# Side chains at the interface of a minibinder and a GntR-type domain

The target was an HTH gntR-type domain-containing protein.

Target sequence: MKIIINHSSMIPIYEQIVEQVKALIRNGKLKENDNLPSVRSLAKELKISALTVKKAYDNLENEGFTVTIHGKGTYVTATNTELLLEEQKKELESDLERVIQKGRCYGISDEDIKKLFELILEG

Starting minibinder: SAEVQAEVDAVIAEYEQDRRRALAEGLSPESPLNVARSMIFYVEGDQDEDDREFRRLLRRRARELAQ

Structure prediction before any mutation:
Amino acid sequence: MKIIINHSSMIPIYEQIVEQVKALIRNGKLKENDNLPSVRSLAKELKISALTVKKAYDNLENEGFTVTIHGKGTYVTATNTELLLEEQKKELESDLERVIQKGRCYGISDEDIKKLFELILEG
Amino acid sequence: SAEVQAEVDAVIAEYEQDRRRALAEGLSPESPLNVARSMIFYVEGDQDEDDREFRRLLRRRARELAQ
């Protein structure tokens, strides 16, 4: 599992871990029943506090992306299609907002942006 | 070992910072015993000597903070 920490980012390190693990699950690089590294092991690899990794793993488990089996480790849960679709919808909404703002900066009217979407959806 | 001790020191320092922040916001901080228990839970059963030392030191430090 490859996680890249940006120490100069304003995004908390634990959130960076959460979002990158979610991305790996979303794109299929982490699959159902895959074992995540132990909190201590990942903390050593990333050169961060084990408490920071714990916070990330707590978040992943609370959101239903992982389960921890005492004495065995933390595993990716069975793919919940609703959970996965909801995460994909949030990403799509963010991208659409970004594209719409870009179109406005180019001087394209909201009406013409809608027409573009309609054409794209047809073809 | 000095490496394991530094790892535990970093965990304790971060916990103390989180505790101070929680108290400043009028919130109840998580018990150091609960934090240690959950951390040990995430340190899986494939144990080398350093994992055992990490768990032992973390438990001891958490008990000291709980007093």

All structures and binding outcomes described here were computed predictions, not measurements.

## Helix faces and loops

Round 1 applied E14Y+F54W to the starting design, the first parent. Binder Glu14, in helix 1, had hydrogen-bonded to target Ser49 and Thr52 and touched Leu51, while binder Phe54, in helix 3, lay against target Arg40. The pair was predicted to be neutral and was not kept. Tyr14 still reached the same target residues, though it hydrogen-bonded only to Thr52, and Trp54 still met Arg40. The replacements seemed to do much the same work as the originals.

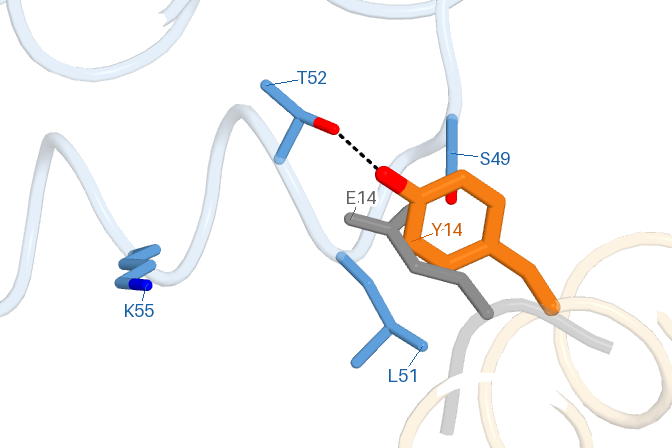
E14Y, with the old side chain in gray, the new one in orange, and target Ser49, Leu51, Thr52 and Lys55 in blue. Only one of the repeated predictions is pictured each time, with dashes for its possible hydrogen bonds; some don't hold up in repeat predictions, and the text doesn't count them.

In round 2, D18W+M39Y replaced binder Asp18, which formed a salt bridge from helix 1 to target Lys55, and binder Met39, which reached from helix 2 to target Val39, Ala50 and Lys54. Predicted affinity decreased, and the parent stayed. The variant could not be placed reliably on the target. Crowding by the aromatic rings was a possible cause, but neither mutation could be blamed alone.

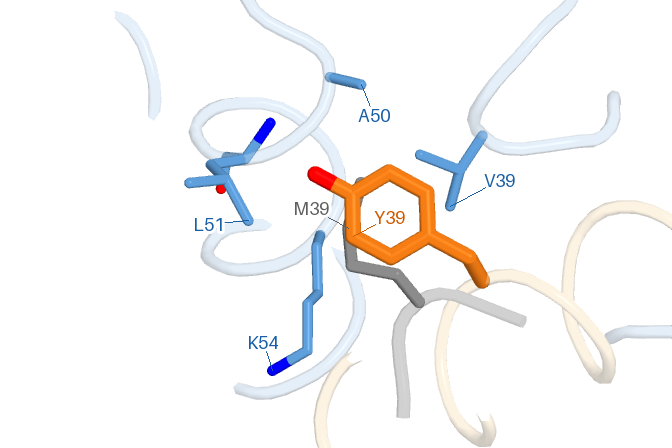
M39Y beside target Val39, Ala50, Leu51 and Lys54.

Round 3 tested E44G in a binder loop, where the glutamate had only grazed target Asn35, Ser38 and the stretch from Gly71 to Gly73. The mutation was predicted to be harmless, but the parent was retained. Glycine still brushed that stretch, suggesting that the acidic side chain had contributed little.

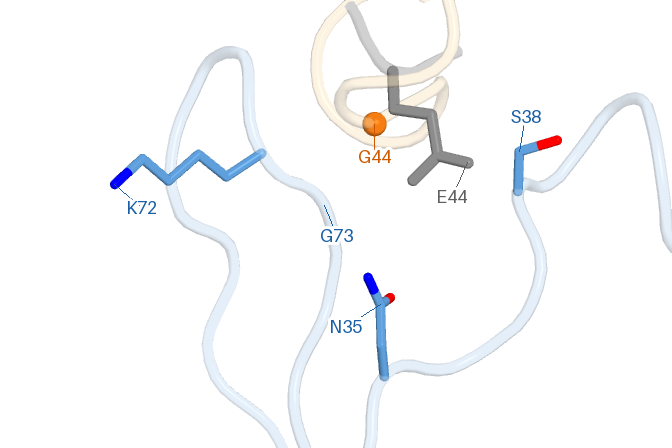
E44G with target Asn35, Ser38, Lys72 and Gly73.

Round 4 combined E14F+V35D. Binder Glu14 had supplied hydrogen bonds to target Ser49 and Thr52, and binder Val35, in helix 2, lightly touched target Leu51 and Lys54. The combination was predicted to impair binding and was dropped. No dependable model of the complex emerged. A phenylalanine side chain could not have made those hydrogen bonds, and aspartate would have put a charge near a leucine, so either change might have been costly.

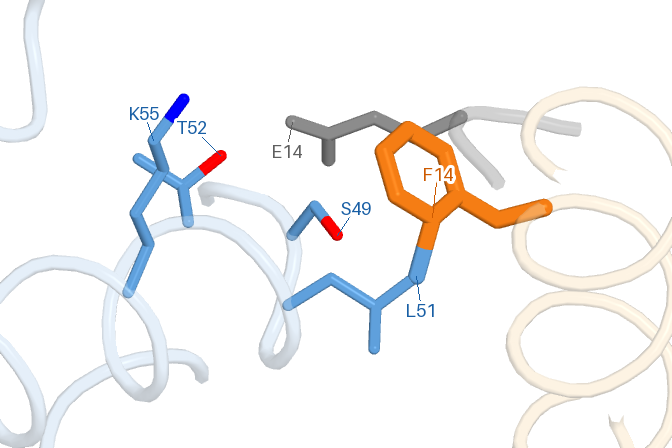
E14F near target Ser49, Leu51, Thr52 and Lys55.

E30D, in round 5, shortened a binder loop residue that had made faint contact with target Lys54. Predicted affinity was essentially unchanged, and the mutation was set aside. Asp30 had no consistent target partner, as might be expected at the fringe of an interface.

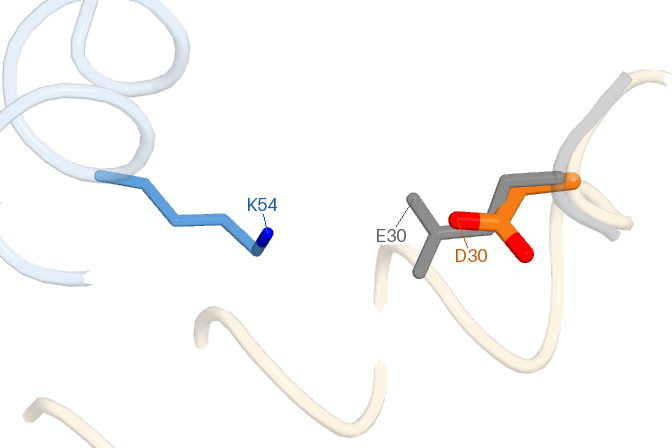
E30D and target Lys54.

Round 6 made the single mutation D18Y at the binder aspartate paired with target Lys55. It was predicted to be neutral, leaving the parent in place. Tyr18 found no lasting contact, and binder Ser38 exchanged its hydrogen bond to target Lys54 for simple packing. The salt bridge appeared dispensable, perhaps because water competes well for exposed charges.

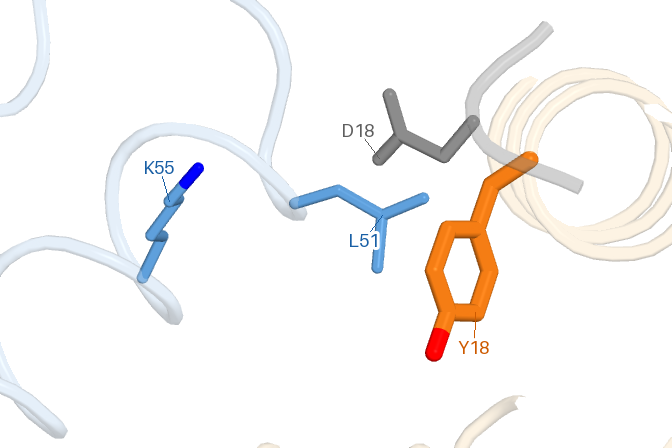
D18Y alongside target Leu51 and Lys55.

## The surface around target Leu51 and Lys54

Round 7 introduced M39V, putting a short, branched side chain where binder Met39 had rested on target Val39, Ala50 and Lys54. Predicted affinity increased greatly, and this variant became the parent. The new valine packed against target Leu51 and Lys54. On helix 1, binder Ala10 now met target Ser49, and binder Glu14 added packing against target Thr52 and a hydrogen bond to its backbone. A compact hydrophobic residue probably let the neighboring helix settle closer, so that one mutation affected contacts beyond its own.

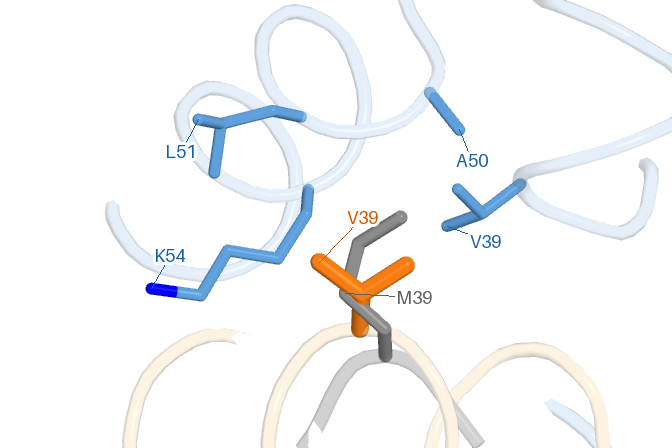
M39V among target Val39, Ala50, Leu51 and Lys54.

## Target Arg40 and the neighboring surface

In round 8, D50E lengthened a helix 3 aspartate of the binder that had scarcely reached target Arg40. The change was predicted to be neutral and was not adopted. Glu50 formed salt bridges with target Arg40 and Lys44, while binder Val11 lost contact with target Leu51. The gain and loss may have cancelled, or the new ion pairs may have been worth little.

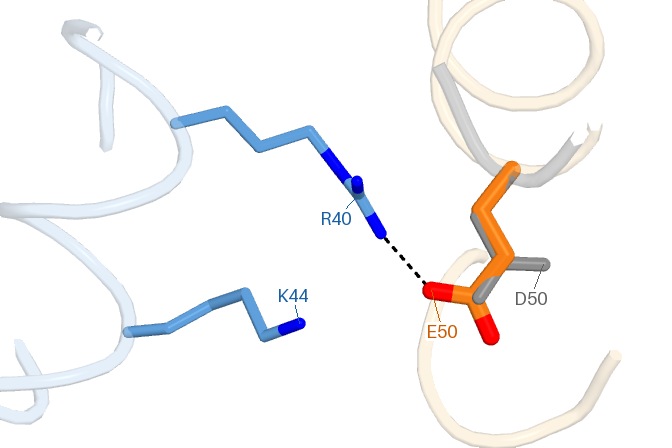
D50E with target Arg40 and Lys44.

Round 9 moved one residue along with D51M, replacing a binder aspartate that formed a salt bridge with target Arg40. This was predicted to be harmful, so Asp51 stayed. Methionine lay against the arginine but could not balance its charge, and binder Val11 again parted from target Leu51. Since that second loss had also accompanied a neutral result, the missing salt bridge was the likelier cause.

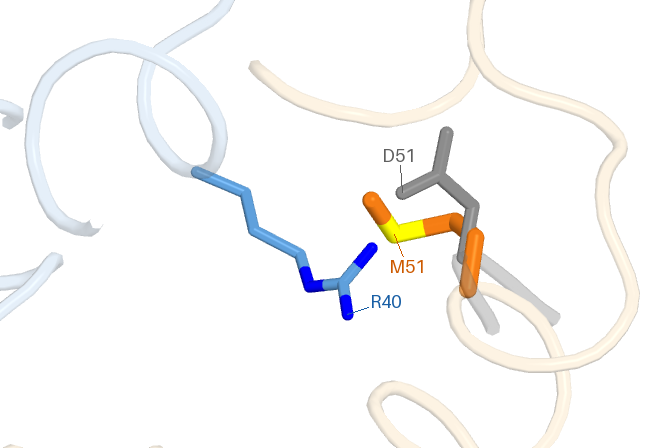
D51M next to target Arg40.

Round 10 paired V11N+S38D. Binder Val11, in helix 1, had nestled against target Ala50 and Leu51, and binder Ser38, in helix 2, had hydrogen-bonded to target Lys54. Predicted affinity decreased sharply, and both mutations were discarded. The binding arrangement was too uncertain to interpret. A polar amide facing a nonpolar patch was one plausible problem, but the aspartate's share could not be separated out.

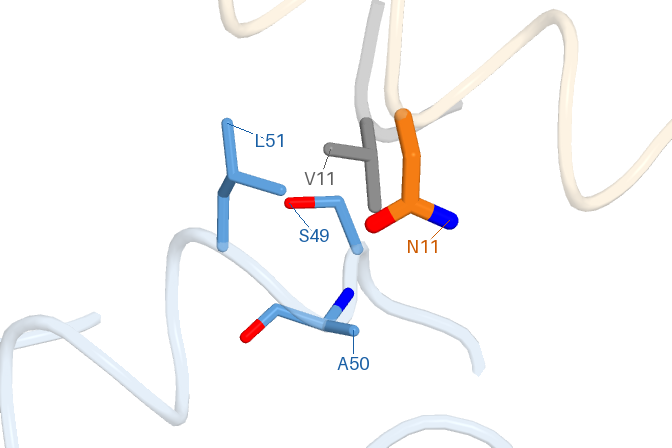
V11N beside target Ser49, Ala50 and Leu51.

With F54I, round 11 exchanged the binder's aromatic ring on target Arg40 for a branched aliphatic group. The mutation was predicted to be strongly deleterious and was rejected. Ile54 still touched the arginine, but the binder shifted. Its Tyr42 gained packing and a backbone hydrogen bond with target Arg40, and its Asp18 met target Leu51. Meanwhile binder Glu7, Ala10 and Val11 lost their packing against target Lys44, Ser49 and Leu51, respectively. The flat ring may have helped set the binder's position in a way that hydrophobicity alone could not.

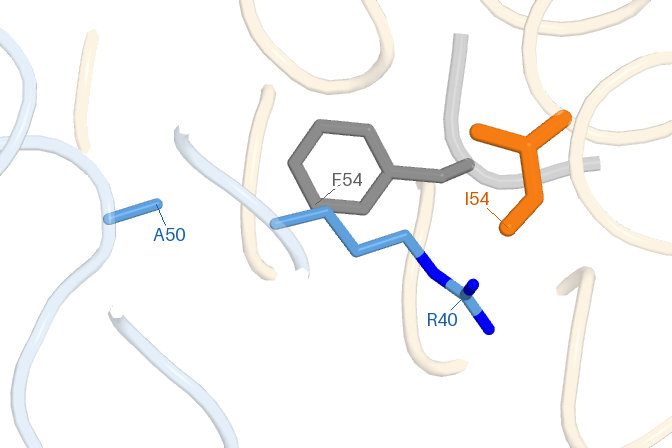
F54I with target Arg40 and Ala50.

Round 12 reversed a charge on helix 1 with E7K. Binder Glu7 had formed a salt bridge with target Arg40 and leaned on target Lys44. The reversal was predicted to impair binding severely, and the parent was unchanged. No trustworthy complex was obtained, but a lysine facing these basic residues would probably have turned attraction into repulsion.

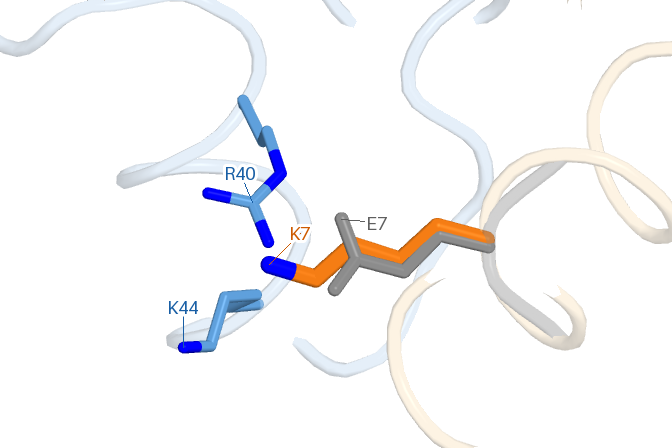
E7K laid onto the parent's pose, with target Arg40 and Lys44.

## Binder helix 2 and the adjoining loop

Round 13 tested F41K, where the binder's phenylalanine had rested against target Thr68 and His70. The mutation was predicted to improve binding and was carried forward. Lys41 kept the Thr68 contact and formed a salt bridge with target Glu61. Elsewhere, binder Ser38 gained packing against target Lys54, and binder Glu7 lost it against target Lys44. Lysine probably suited this site because its hydrocarbon stem could pack while its charged tip reached an acid.

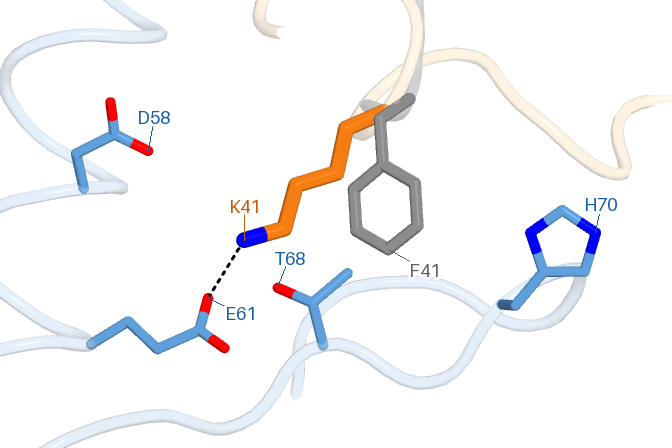
F41K among target Asp58, Glu61, Thr68 and His70.

In round 14, S38G+E44G removed two side chains. Binder Ser38 had touched and hydrogen-bonded to target Lys54, while binder Glu44 had just skimmed target Gly71. Together the mutations were predicted to be beneficial, giving a new parent. Gly38 only grazed target Lys54, and Gly44 target Ser38, but binder Tyr42 gained a backbone-to-backbone hydrogen bond with target Val39. Less bulk or more flexibility may have let the main chains approach. E44G alone had been neutral, but in a different parent, so the credit could not be assigned to either mutation.

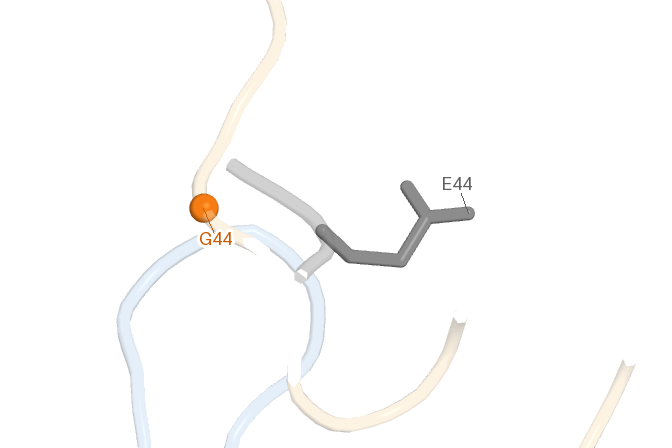
E44G, with the old binder laid onto the new pose and no target residue near enough to be drawn.

## Packing against target Leu51 and Arg40

Round 15 applied V39M, restoring methionine where the binder's valine had contacted target Leu51 and Lys54. Predicted affinity decreased, so valine was kept. Methionine held those contacts and added target Ala50, and binder Tyr42 gained a hydrogen bond to target Glu61. However, binder Ala10, Val35 and Val43 came away from target Ser49, Leu51 and Arg40, respectively. In keeping with round 7, the longer side chain seemed to make its own contacts at the expense of the surrounding fit.

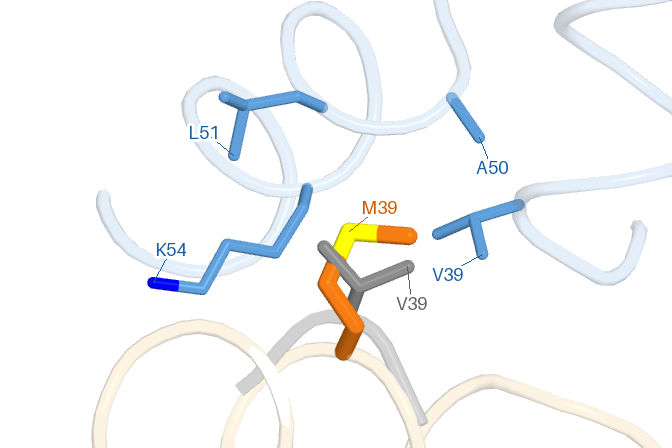
V39M with target Val39, Ala50, Leu51 and Lys54.

Round 16 used F54Q to put an amide in place of the binder ring that lay against target Arg40. It was predicted to be very harmful and was not retained. The variant had no reliable placement, so contacts could not explain the result. Taken with the isoleucine and tryptophan variants, it suggested a need for a broad aromatic face, which can stack against arginine.

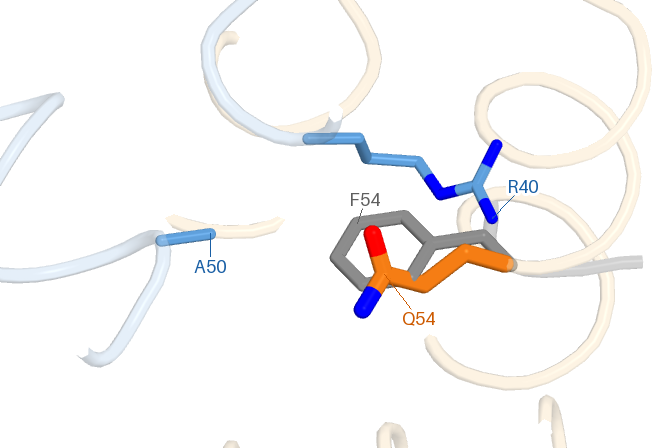
F54Q laid onto the parent's pose, with target Arg40 and Ala50.

## The whole interface

The best design was the parent from round 14, carrying S38G+M39V+F41K+E44G. Its predicted binding was far better than that of the starting design, and its interface was modelled with confidence.

Final sequence: SAEVQAEVDAVIAEYEQDRRRALAEGLSPESPLNVARGVIKYVGGDQDEDDREFRRLLRRRARELAQ

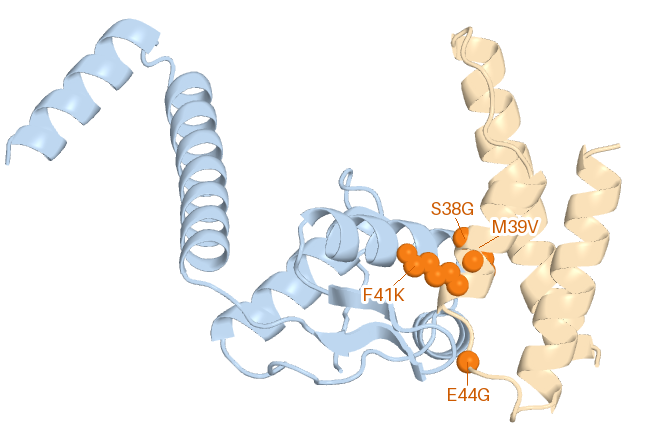
The final complex, with the target in pale blue, the binder in pale orange and the side chains that differ from the start as orange spheres.

Around target Arg40, the predictions favored acids at binder positions 7 and 51 and an aromatic ring at 54. Against the target's Ala50 and Leu51 patch, they favored compact hydrophobic residues, most clearly valine at binder position 39 and more tentatively the valines at 11 and 35. Nearby, binder position 14 appeared to accept glutamate or tyrosine, both able to hydrogen-bond to target Thr52.

Toward target Glu61 and Thr68, the predictions preferred lysine at binder position 41, and they favored glycines at 38 and 44 as a pair. Binder Tyr42 contacted target Val39, Lys54, Tyr57, Asp58 and Thr68 and looked central, although it was never varied. Mutations at binder positions 18, 30 and 50 mattered little when made singly.

The predictions argued against a positive charge at binder position 7, loss of the acid at 51, a nonaromatic residue at 54 and a long side chain at 39. With less certainty, they also disfavored polar replacements for the binder valines facing target Leu51.